The target was an SSCRP protein from the Sordariomycetes, a class of fungi. Its binding site combined short strands with neighboring loops, presenting both nonpolar side chains and exposed backbone.

Target sequence: MKFGTLAVTVSSLTAVSGSPIEKREVGGVLICTGANATGDCVYKKYELNKCQQLEPPFLANASTFAPDGDAFACYPRVMDCGGICTSPTGCTFGQVDFGYEHKFNLSAIQWNTLIRSFDCFEKQA

The starting design was a helical minibinder of 63 residues: YEEEFEKYVDSGNMEEFLKMAEEMSVEEFMEIYQRAMKKTKDEEKKEKMIKFFMEFLKMKRKQ

Predicted starting complex, target first:
Amino acid sequence: MKFGTLAVTVSSLTAVSGSPIEKREVGGVLICTGANATGDCVYKKYELNKCQQLEPPFLANASTFAPDGDAFACYPRVMDCGGICTSPTGCTFGQVDFGYEHKFNLSAIQWNTLIRSFDCFEKQA
Amino acid sequence: YEEEFEKYVDSGNMEEFLKMAEEMSVEEFMEIYQRAMKKTKDEEKKEKMIKFFMEFLKMKRKQ
């Protein structure tokens, strides 16, 4: 088993940072305007339990939405952060996680022009 | 190169791949990945390539 945690340990040695986040994000999400990680891409570790607002060029234009690990999942939504959803389905097509079948082709579910925000949370066994 | 990427994917050597790719920028590897995906016809291999790309991205975010 590889110990990628050595890099994490180095980060903890720099405890001089008064970071407002005391815990690390559990993973990141790859967001691309094109399918199969094509087009413009951003990869970033997002805070869990917090709405993340998409910005251009990704706003309502993401065809790839791919979490990078099994420890968390995300819910892409059709409204901006702070929007009110009264739909029984929560204005999302559902959970996207590492194993989601269409994470590299949201046009397959016709959501490649719909996502305006998302939030992620740690998965519970 | 994409040939080396495909070799690591075929063998499942994630650790060696990440060590080799440590020097590459995200932009450089993105191009290699996209070319390899375009020419690869085996869907199972494509899924493995995506896993390798995601692990590469995880490595780069720690840098």
């Amino acid at each position: 088993m590889k110990f990628g945690t050595l890099a994490v340990t180095v980060s903890s040695l720099t405890a001089v940072s008064g970071s407002p986040i005391e815990k690390r994000e559990v993973g990141g999400v790859l967001i691309c305007t094109g399918a199969n990680a094509t087009g413009d891409c951003v990869y970033k570790k997002y805070e869990l339990n917090k709405c993340q607002q998409l910005e251009p060029p990704f706003l309502a234009n993401a065809s790839t939405f791919a979490p990078d690990g099994d420890a968390f999942a995300c819910y892409p939504r059709v409204m901006d952060c702070g929007g009110i959803c009264t739909s029984p389905t929560g204005c999302t097509f559902g959970q996207v996680d590492f194993g989601y079948e269409h994470k590299f082709n949201l046009s397959a579910i016709q959501w490649n022009t719909l996502i305006r925000s998302f939030d992620c949370f740690e998965k519970q066994a | 190169y994409e040939e080396e990427f495909e070799k690591y994917v075929d063998s499942g050597n994630m650790e060696e791949f990440l060590k080799m790719a440590e020097e590459m920028s995200v932009e450089e590897f993105m191009e290699i990945y996209q070319r390899a995906m375009k020419k690869t016809k085996d869907e199972e291999k494509k899924e493995k390539m995506i896993k390798f790309f995601m692990e590469f991205l995880k490595m780069k975010r720690k840098q």

At the outset, Met30 and Tyr33 on the binder's third helix rested against target Cys41 and Ala37, respectively. On its fourth helix, Ile50 and Met54 met target Phe104, Phe53 lay against target Leu30 and Ala37, and Leu57 covered target Leu30 and Tyr43.

All structures and binding effects here were predicted from computer models rather than measured. Each candidate was made from the best design so far, called the parent, and compared with it.

## Candidate 1: Lys58Arg

Predicted affinity with Lys58Arg improved over the parent. On the fourth helix, lysine had only grazed target Asp68. Arginine donated a hydrogen bond to that residue's backbone and leaned on target Phe98, suggesting that its longer reach and broad guanidinium group suited these loops. The change was carried forward.

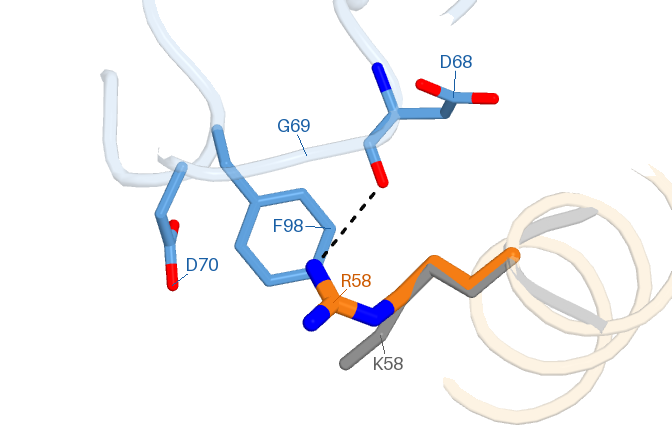
Lys58Arg near target Asp68 and Phe98, with the old binder laid onto the new pose, the old side chain gray, the new one orange and target residues blue. These views use one predicted model apiece and draw its polar contacts as dashes; the description keeps to bonds found in a majority of the models.

## Candidate 2: Tyr33Val+Met54Tyr

The pair Tyr33Val+Met54Tyr greatly underperformed the parent in the prediction. Binder Tyr33 had hydrogen-bonded to the backbone of target Asn36 and touched Ala37, while binder Met54 had contacted target Asp68, Phe98 and Phe104. No reliable pose emerged. Valine's missing hydroxyl or tyrosine's added bulk could have been responsible.

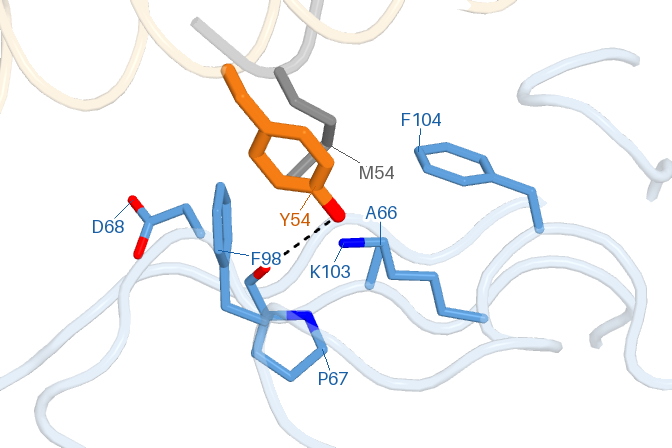
Met54Tyr beside target Asp68, Phe98 and Phe104.

## Candidate 3: Gln34Glu

With Gln34Glu, the target was predicted to be held far more weakly. On the third helix, Gln34 had hydrogen-bonded to the backbone of target Ala37 and Gly39 and rested on Thr38. The variant could not be placed with confidence. Glutamate has a similar shape but is charged and lacks the amide donor, probably a poor match for backbone carbonyls.

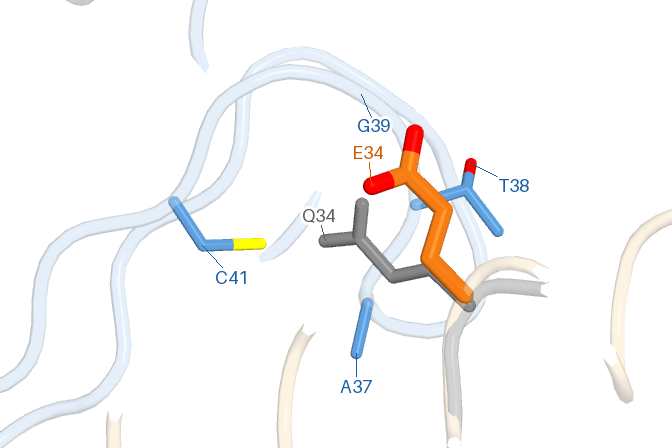
Gln34Glu laid onto the earlier pose, near target Ala37, Thr38 and Gly39.

## Candidate 4: Tyr33Pro

Computed affinity with Tyr33Pro declined steeply from the parent. The change removed the side chain that engaged target Asn36 and Ala37, and no dependable complex resulted. Proline also interrupts helical hydrogen bonding, so it may have distorted the third helix.

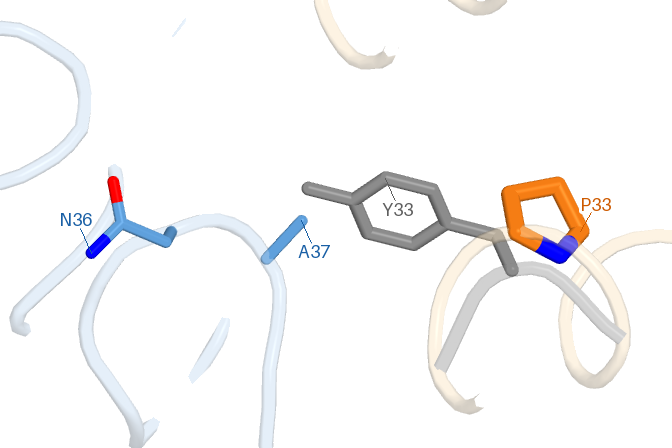
Tyr33Pro beside target Asn36 and Ala37.

## Candidate 5: Gln34Met+Ile50Leu

The set Gln34Met+Ile50Leu stood far below the parent in predicted binding, and its pose was uncertain. Methionine could not reproduce glutamine's hydrogen bonds to target Ala37 and Gly39. Replacing binder Ile50, which had touched target Asn36 and Phe104, was chemically milder, but this candidate alone could not separate the effects.

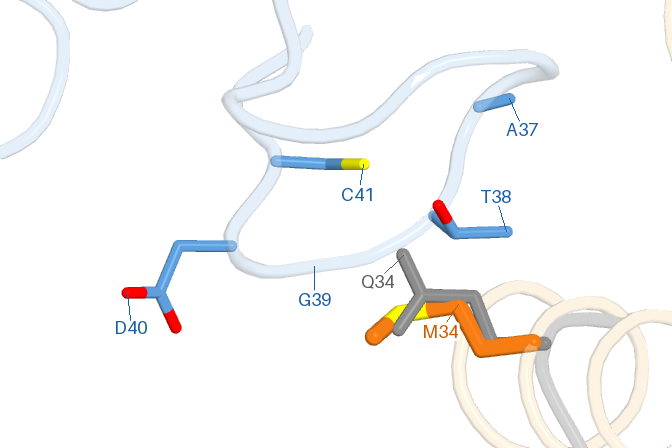
Gln34Met laid onto the earlier pose, near target Ala37, Thr38 and Gly39.

## Candidate 6: Ile50Ser

With Ile50Ser, the target was expected to be held about equally tightly. The small, polar serine lost isoleucine's contact with target Asn36 but still met Phe104. This fourth-helix position apparently did not require a large nonpolar group. The parent was retained.

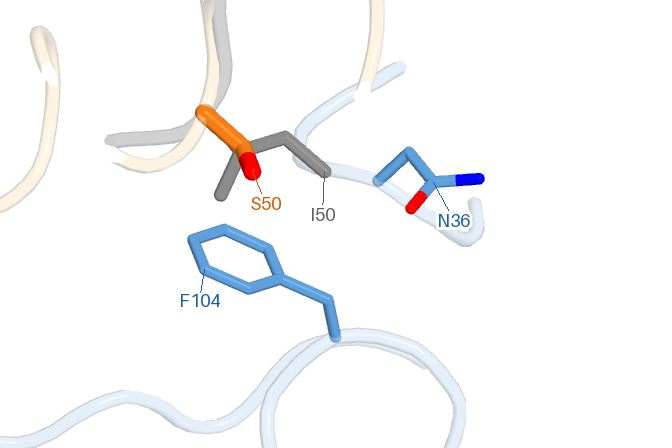
Ile50Ser near target Asn36 and Phe104.

## Candidate 7: Met54Tyr+Glu55Met

Modelled affinity with Met54Tyr+Glu55Met declined from the parent. Tyrosine kept contact with target Phe98 and Phe104, lost Asp68, and gained Lys103 and a hydrogen bond to the Pro67 backbone. Neighboring binder position 55 made no lasting contact in either form. The contacts did not clearly explain the decline, and a new hydrogen bond was evidently no guarantee of a gain.

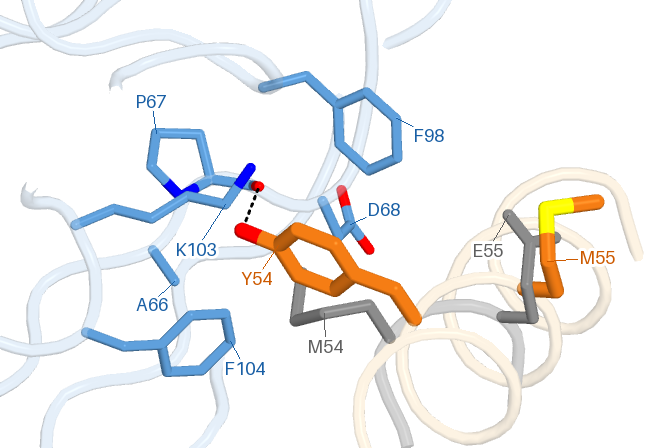
Met54Tyr+Glu55Met with target Pro67, Phe98, Lys103 and Phe104.

## Candidate 8: Ile50Leu

Ile50Leu alone roughly matched the parent in the prediction and was not adopted here. Leucine met target Asn36 and Phe104 just as its isomer had. This pointed to Gln34Met as the likely source of the loss in candidate 5.

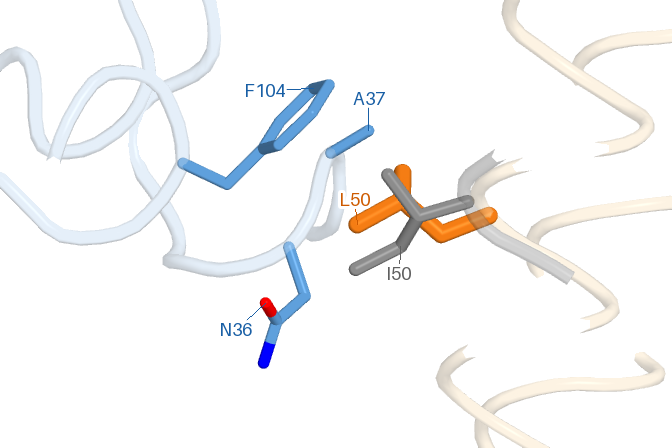
Ile50Leu near target Asn36, Ala37 and Phe104.

## Candidate 9: Met54Phe

With Met54Phe, the predicted hold on the target was about as tight as before. The ring preserved methionine's contacts with target Asp68, Phe98 and Phe104 and added Ala66 and Lys103. There seemed to be room for an aromatic group, but no reward for the wider contact. Methionine stayed.

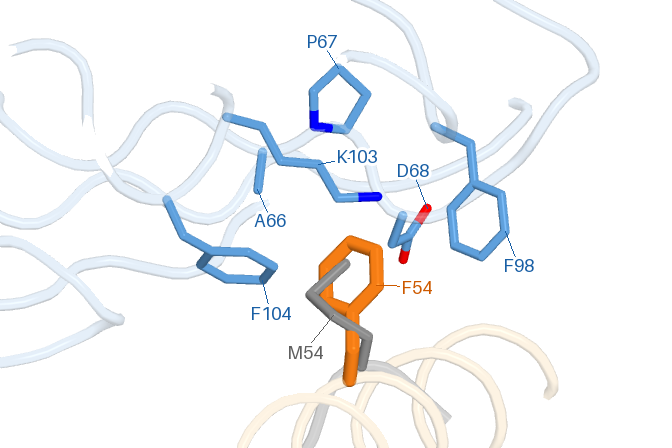
Met54Phe among target Ala66, Asp68, Phe98, Lys103 and Phe104.

## Candidate 10: Phe53Leu

Predicted affinity with Phe53Leu improved over the parent. Phenylalanine had pressed against target Leu30 and Ala37 from the fourth helix, whereas leucine only brushed them. Reduced contact did not explain the gain, although a smaller side chain may have let the helices settle more comfortably. This candidate became the parent.

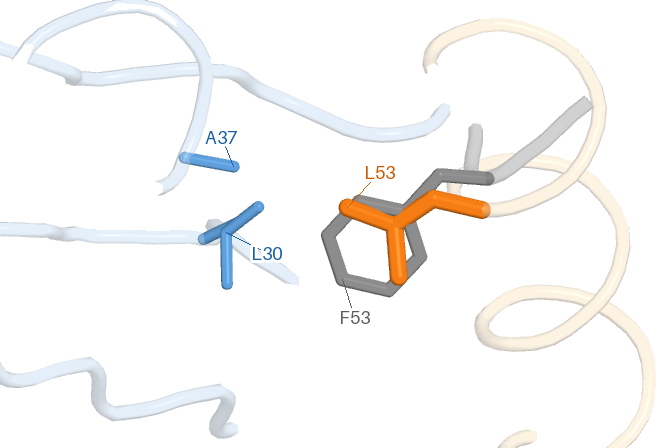
Phe53Leu facing target Leu30 and Ala37.

## Candidate 11: Met30Leu

Met30Leu stood about level with the parent in computed binding. Both side chains reached target Cys41 from the third helix, suggesting that either medium-sized nonpolar group could cover it. The parent was unchanged.

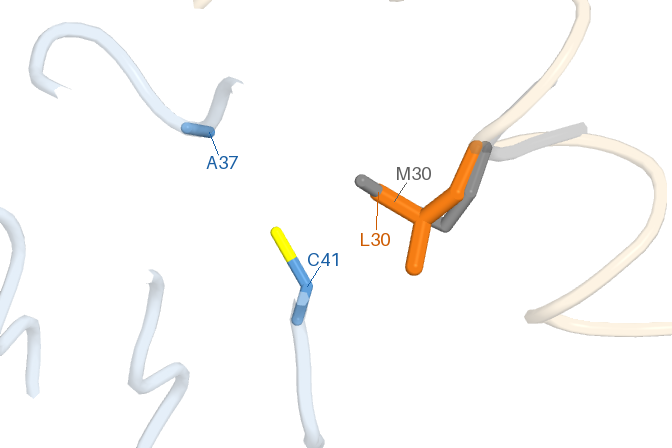
Met30Leu near target Ala37 and Cys41.

## Candidate 12: Asp10Glu+Met30Phe+Tyr33Phe+Met54Lys

With Asp10Glu+Met30Phe+Tyr33Phe+Met54Lys, the target was predicted to be held much more weakly, and no trustworthy pose was found. Binder Asp10, on the first helix, had made no steady contact. The other changes added bulk by target Cys41, removed the hydroxyl that bonded to target Asn36, and put a charge where methionine had met target Asp68 and Phe104. Any could have contributed.

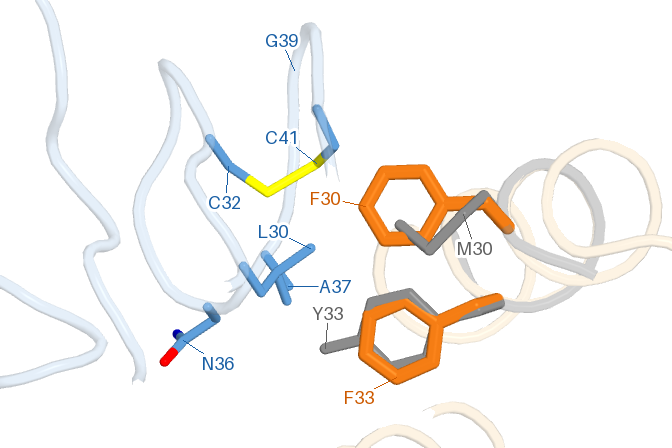
Met30Phe+Tyr33Phe laid onto the earlier pose, near target Asn36, Ala37 and Cys41.

## Candidate 13: Tyr33Ile+Ile50Phe+Leu57Ala+Arg58Tyr

Modelled affinity with Tyr33Ile+Ile50Phe+Leu57Ala+Arg58Tyr fell far below the parent's, with no convincing placement of the binder. The set replaced the side chains that bonded to the backbone of target Asn36 and Asp68, enlarged the one beside target Phe104, and shortened the one covering target Leu30 and Tyr43. No single cause could be isolated.

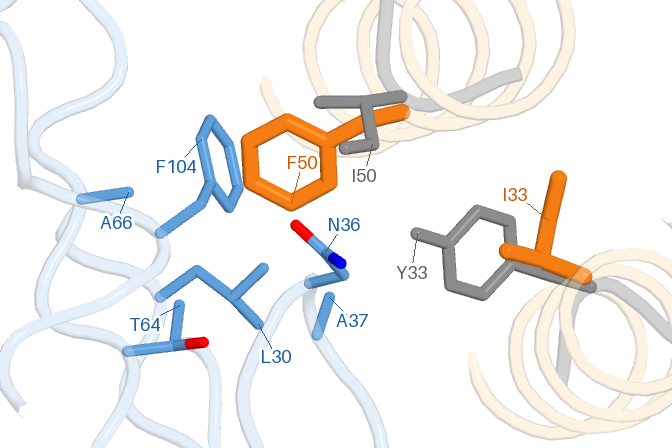
Tyr33Ile+Ile50Phe laid onto the earlier pose, near target Asn36, Ala37 and Phe104.

## Candidate 14: Ile50Leu+Lys51Asp

The pair Ile50Leu+Lys51Asp outperformed the parent in the prediction, and both changes were kept. Leucine preserved the contacts with target Asn36 and Phe104, while adjacent binder position 51 had no stable partner on the target before or after. Since Ile50Leu had been neutral in an earlier parent, the charge reversal may have mattered, though the contacts did not show how.

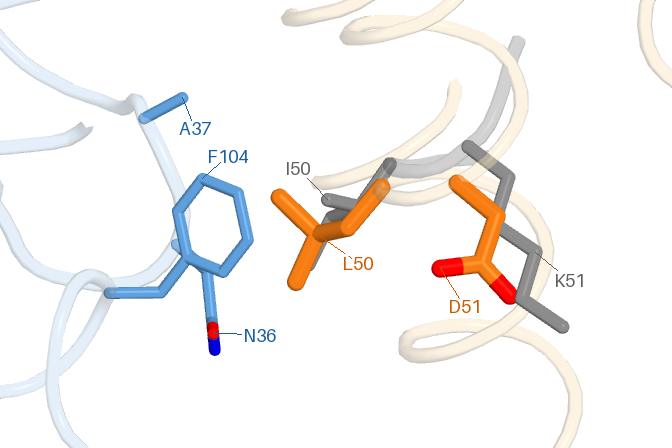
Ile50Leu+Lys51Asp with target Asn36, Ala37 and Phe104.

## Candidate 15: Tyr1Pro+Asn13Asp+Glu23Asn+Tyr33His

With Tyr1Pro+Asn13Asp+Glu23Asn+Tyr33His, the target was expected to be held more tightly, and the whole set was adopted. Histidine, like tyrosine a ring able to donate a hydrogen bond, maintained the bond to the target's Asn36 backbone and the contact with Ala37. The other changes lay in binder loops without persistent target contacts, so the source of the gain remained unresolved.

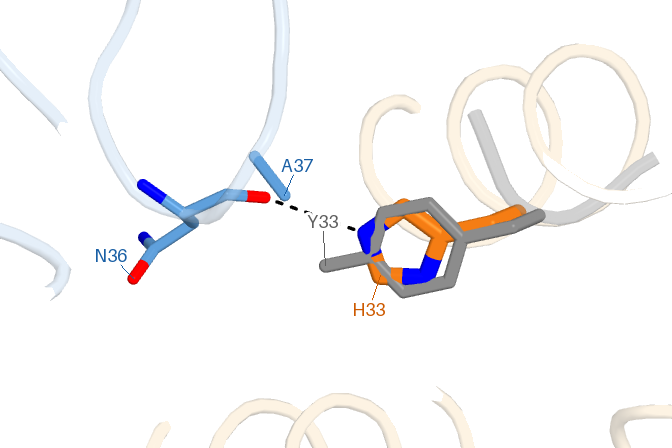
Tyr33His beside target Asn36 and Ala37.

## Candidate 16: Phe29Met+Met30Leu

Computed affinity with Phe29Met+Met30Leu improved over the parent, and both third-helix changes were carried forward. Binder position 30 still touched target Cys41, and position 29 made no regular contact either way. Met30Leu had earlier been neutral, so Phe29Met or the combination may have helped, perhaps through packing within the binder.

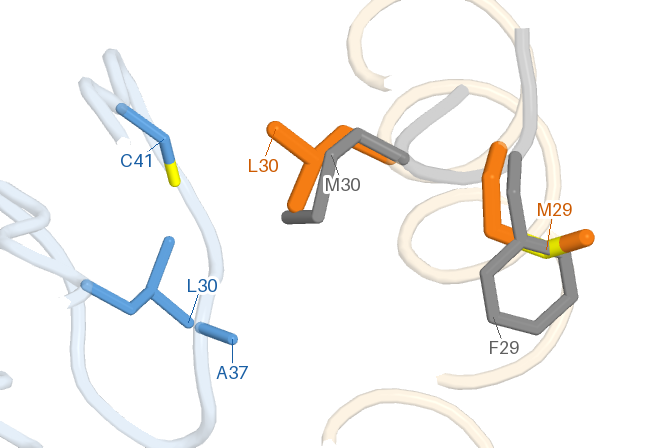
Phe29Met+Met30Leu with target Leu30, Ala37 and Cys41.

## Candidate 17: Met37Glu+Leu53Val+Leu57Phe+Arg58Lys

The set Met37Glu+Leu53Val+Leu57Phe+Arg58Lys greatly underperformed the parent in predicted binding. On the third helix, glutamate kept methionine's contact with target Thr38 but lost Asn36. Valine gave up the light touch on target Leu30 and Ala37, whereas phenylalanine preserved the interactions with target Leu30 and Tyr43. Lysine lay against target Asp68 and Phe98 without arginine's bond to the Asp68 backbone. These losses may have added up.

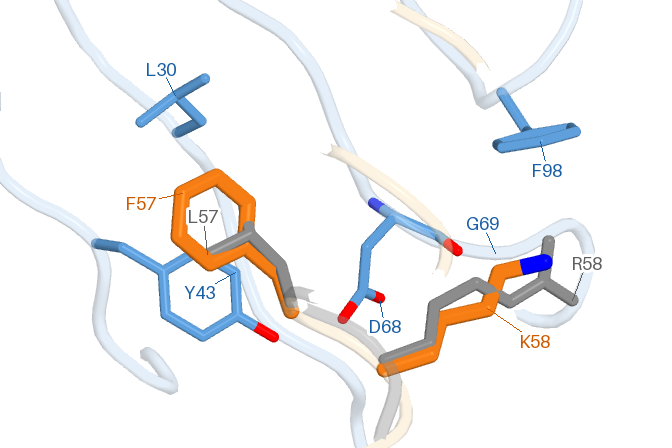
Leu57Phe+Arg58Lys near target Leu30, Tyr43, Asp68 and Phe98.

## The resulting design and its lessons

Candidate 16 was the best overall, with predicted binding far better than the start. It carried Tyr1Pro+Asn13Asp+Glu23Asn+Phe29Met+Met30Leu+Tyr33His+Ile50Leu+Lys51Asp+Phe53Leu+Lys58Arg.

Final sequence: PEEEFEKYVDSGDMEEFLKMAENMSVEEMLEIHQRAMKKTKDEEKKEKMLDFLMEFLRMKRKQ

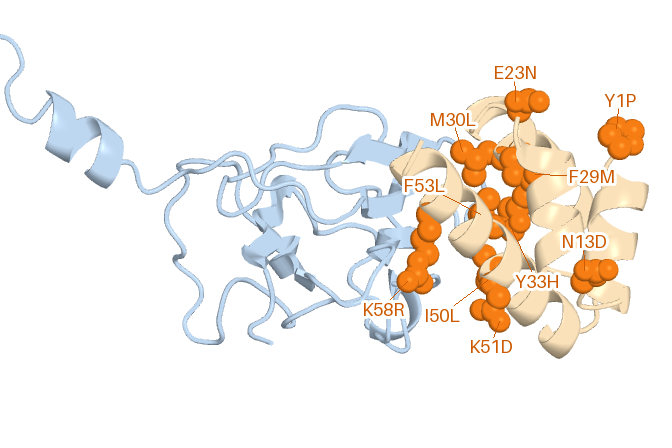
The whole final complex, with the target pale blue, the binder pale orange and side chains that differ from the start as orange spheres.

The predictions favored binder side chains that hydrogen-bonded to the target's loop backbone: histidine or tyrosine at 33 for target Asn36, glutamine at 34 for target Ala37 and Gly39, and arginine at 58 for target Asp68. In the confidently modelled final complex, binder Arg61 also formed a salt bridge with target Asp68, although it was never varied.

Around these bonds, the predictions favored medium-sized nonpolar groups. Binder Leu30 covered target Cys41, binder Met37 met target Asn36 and Thr38, and binder Val26 and Leu57 contacted target Tyr43, to which the Leu57 backbone also hydrogen-bonded. Facing target Phe104, binder position 50 accepted leucine, isoleucine or serine, and 54 accepted methionine or phenylalanine. At binder position 53, leucine was preferred to phenylalanine.

The clearest binder changes to avoid were proline at 33 and loss of the amide at 34. Other nonpolar residues at 33, and tyrosine or lysine at 54, were also suspect, though they were tested only alongside other changes.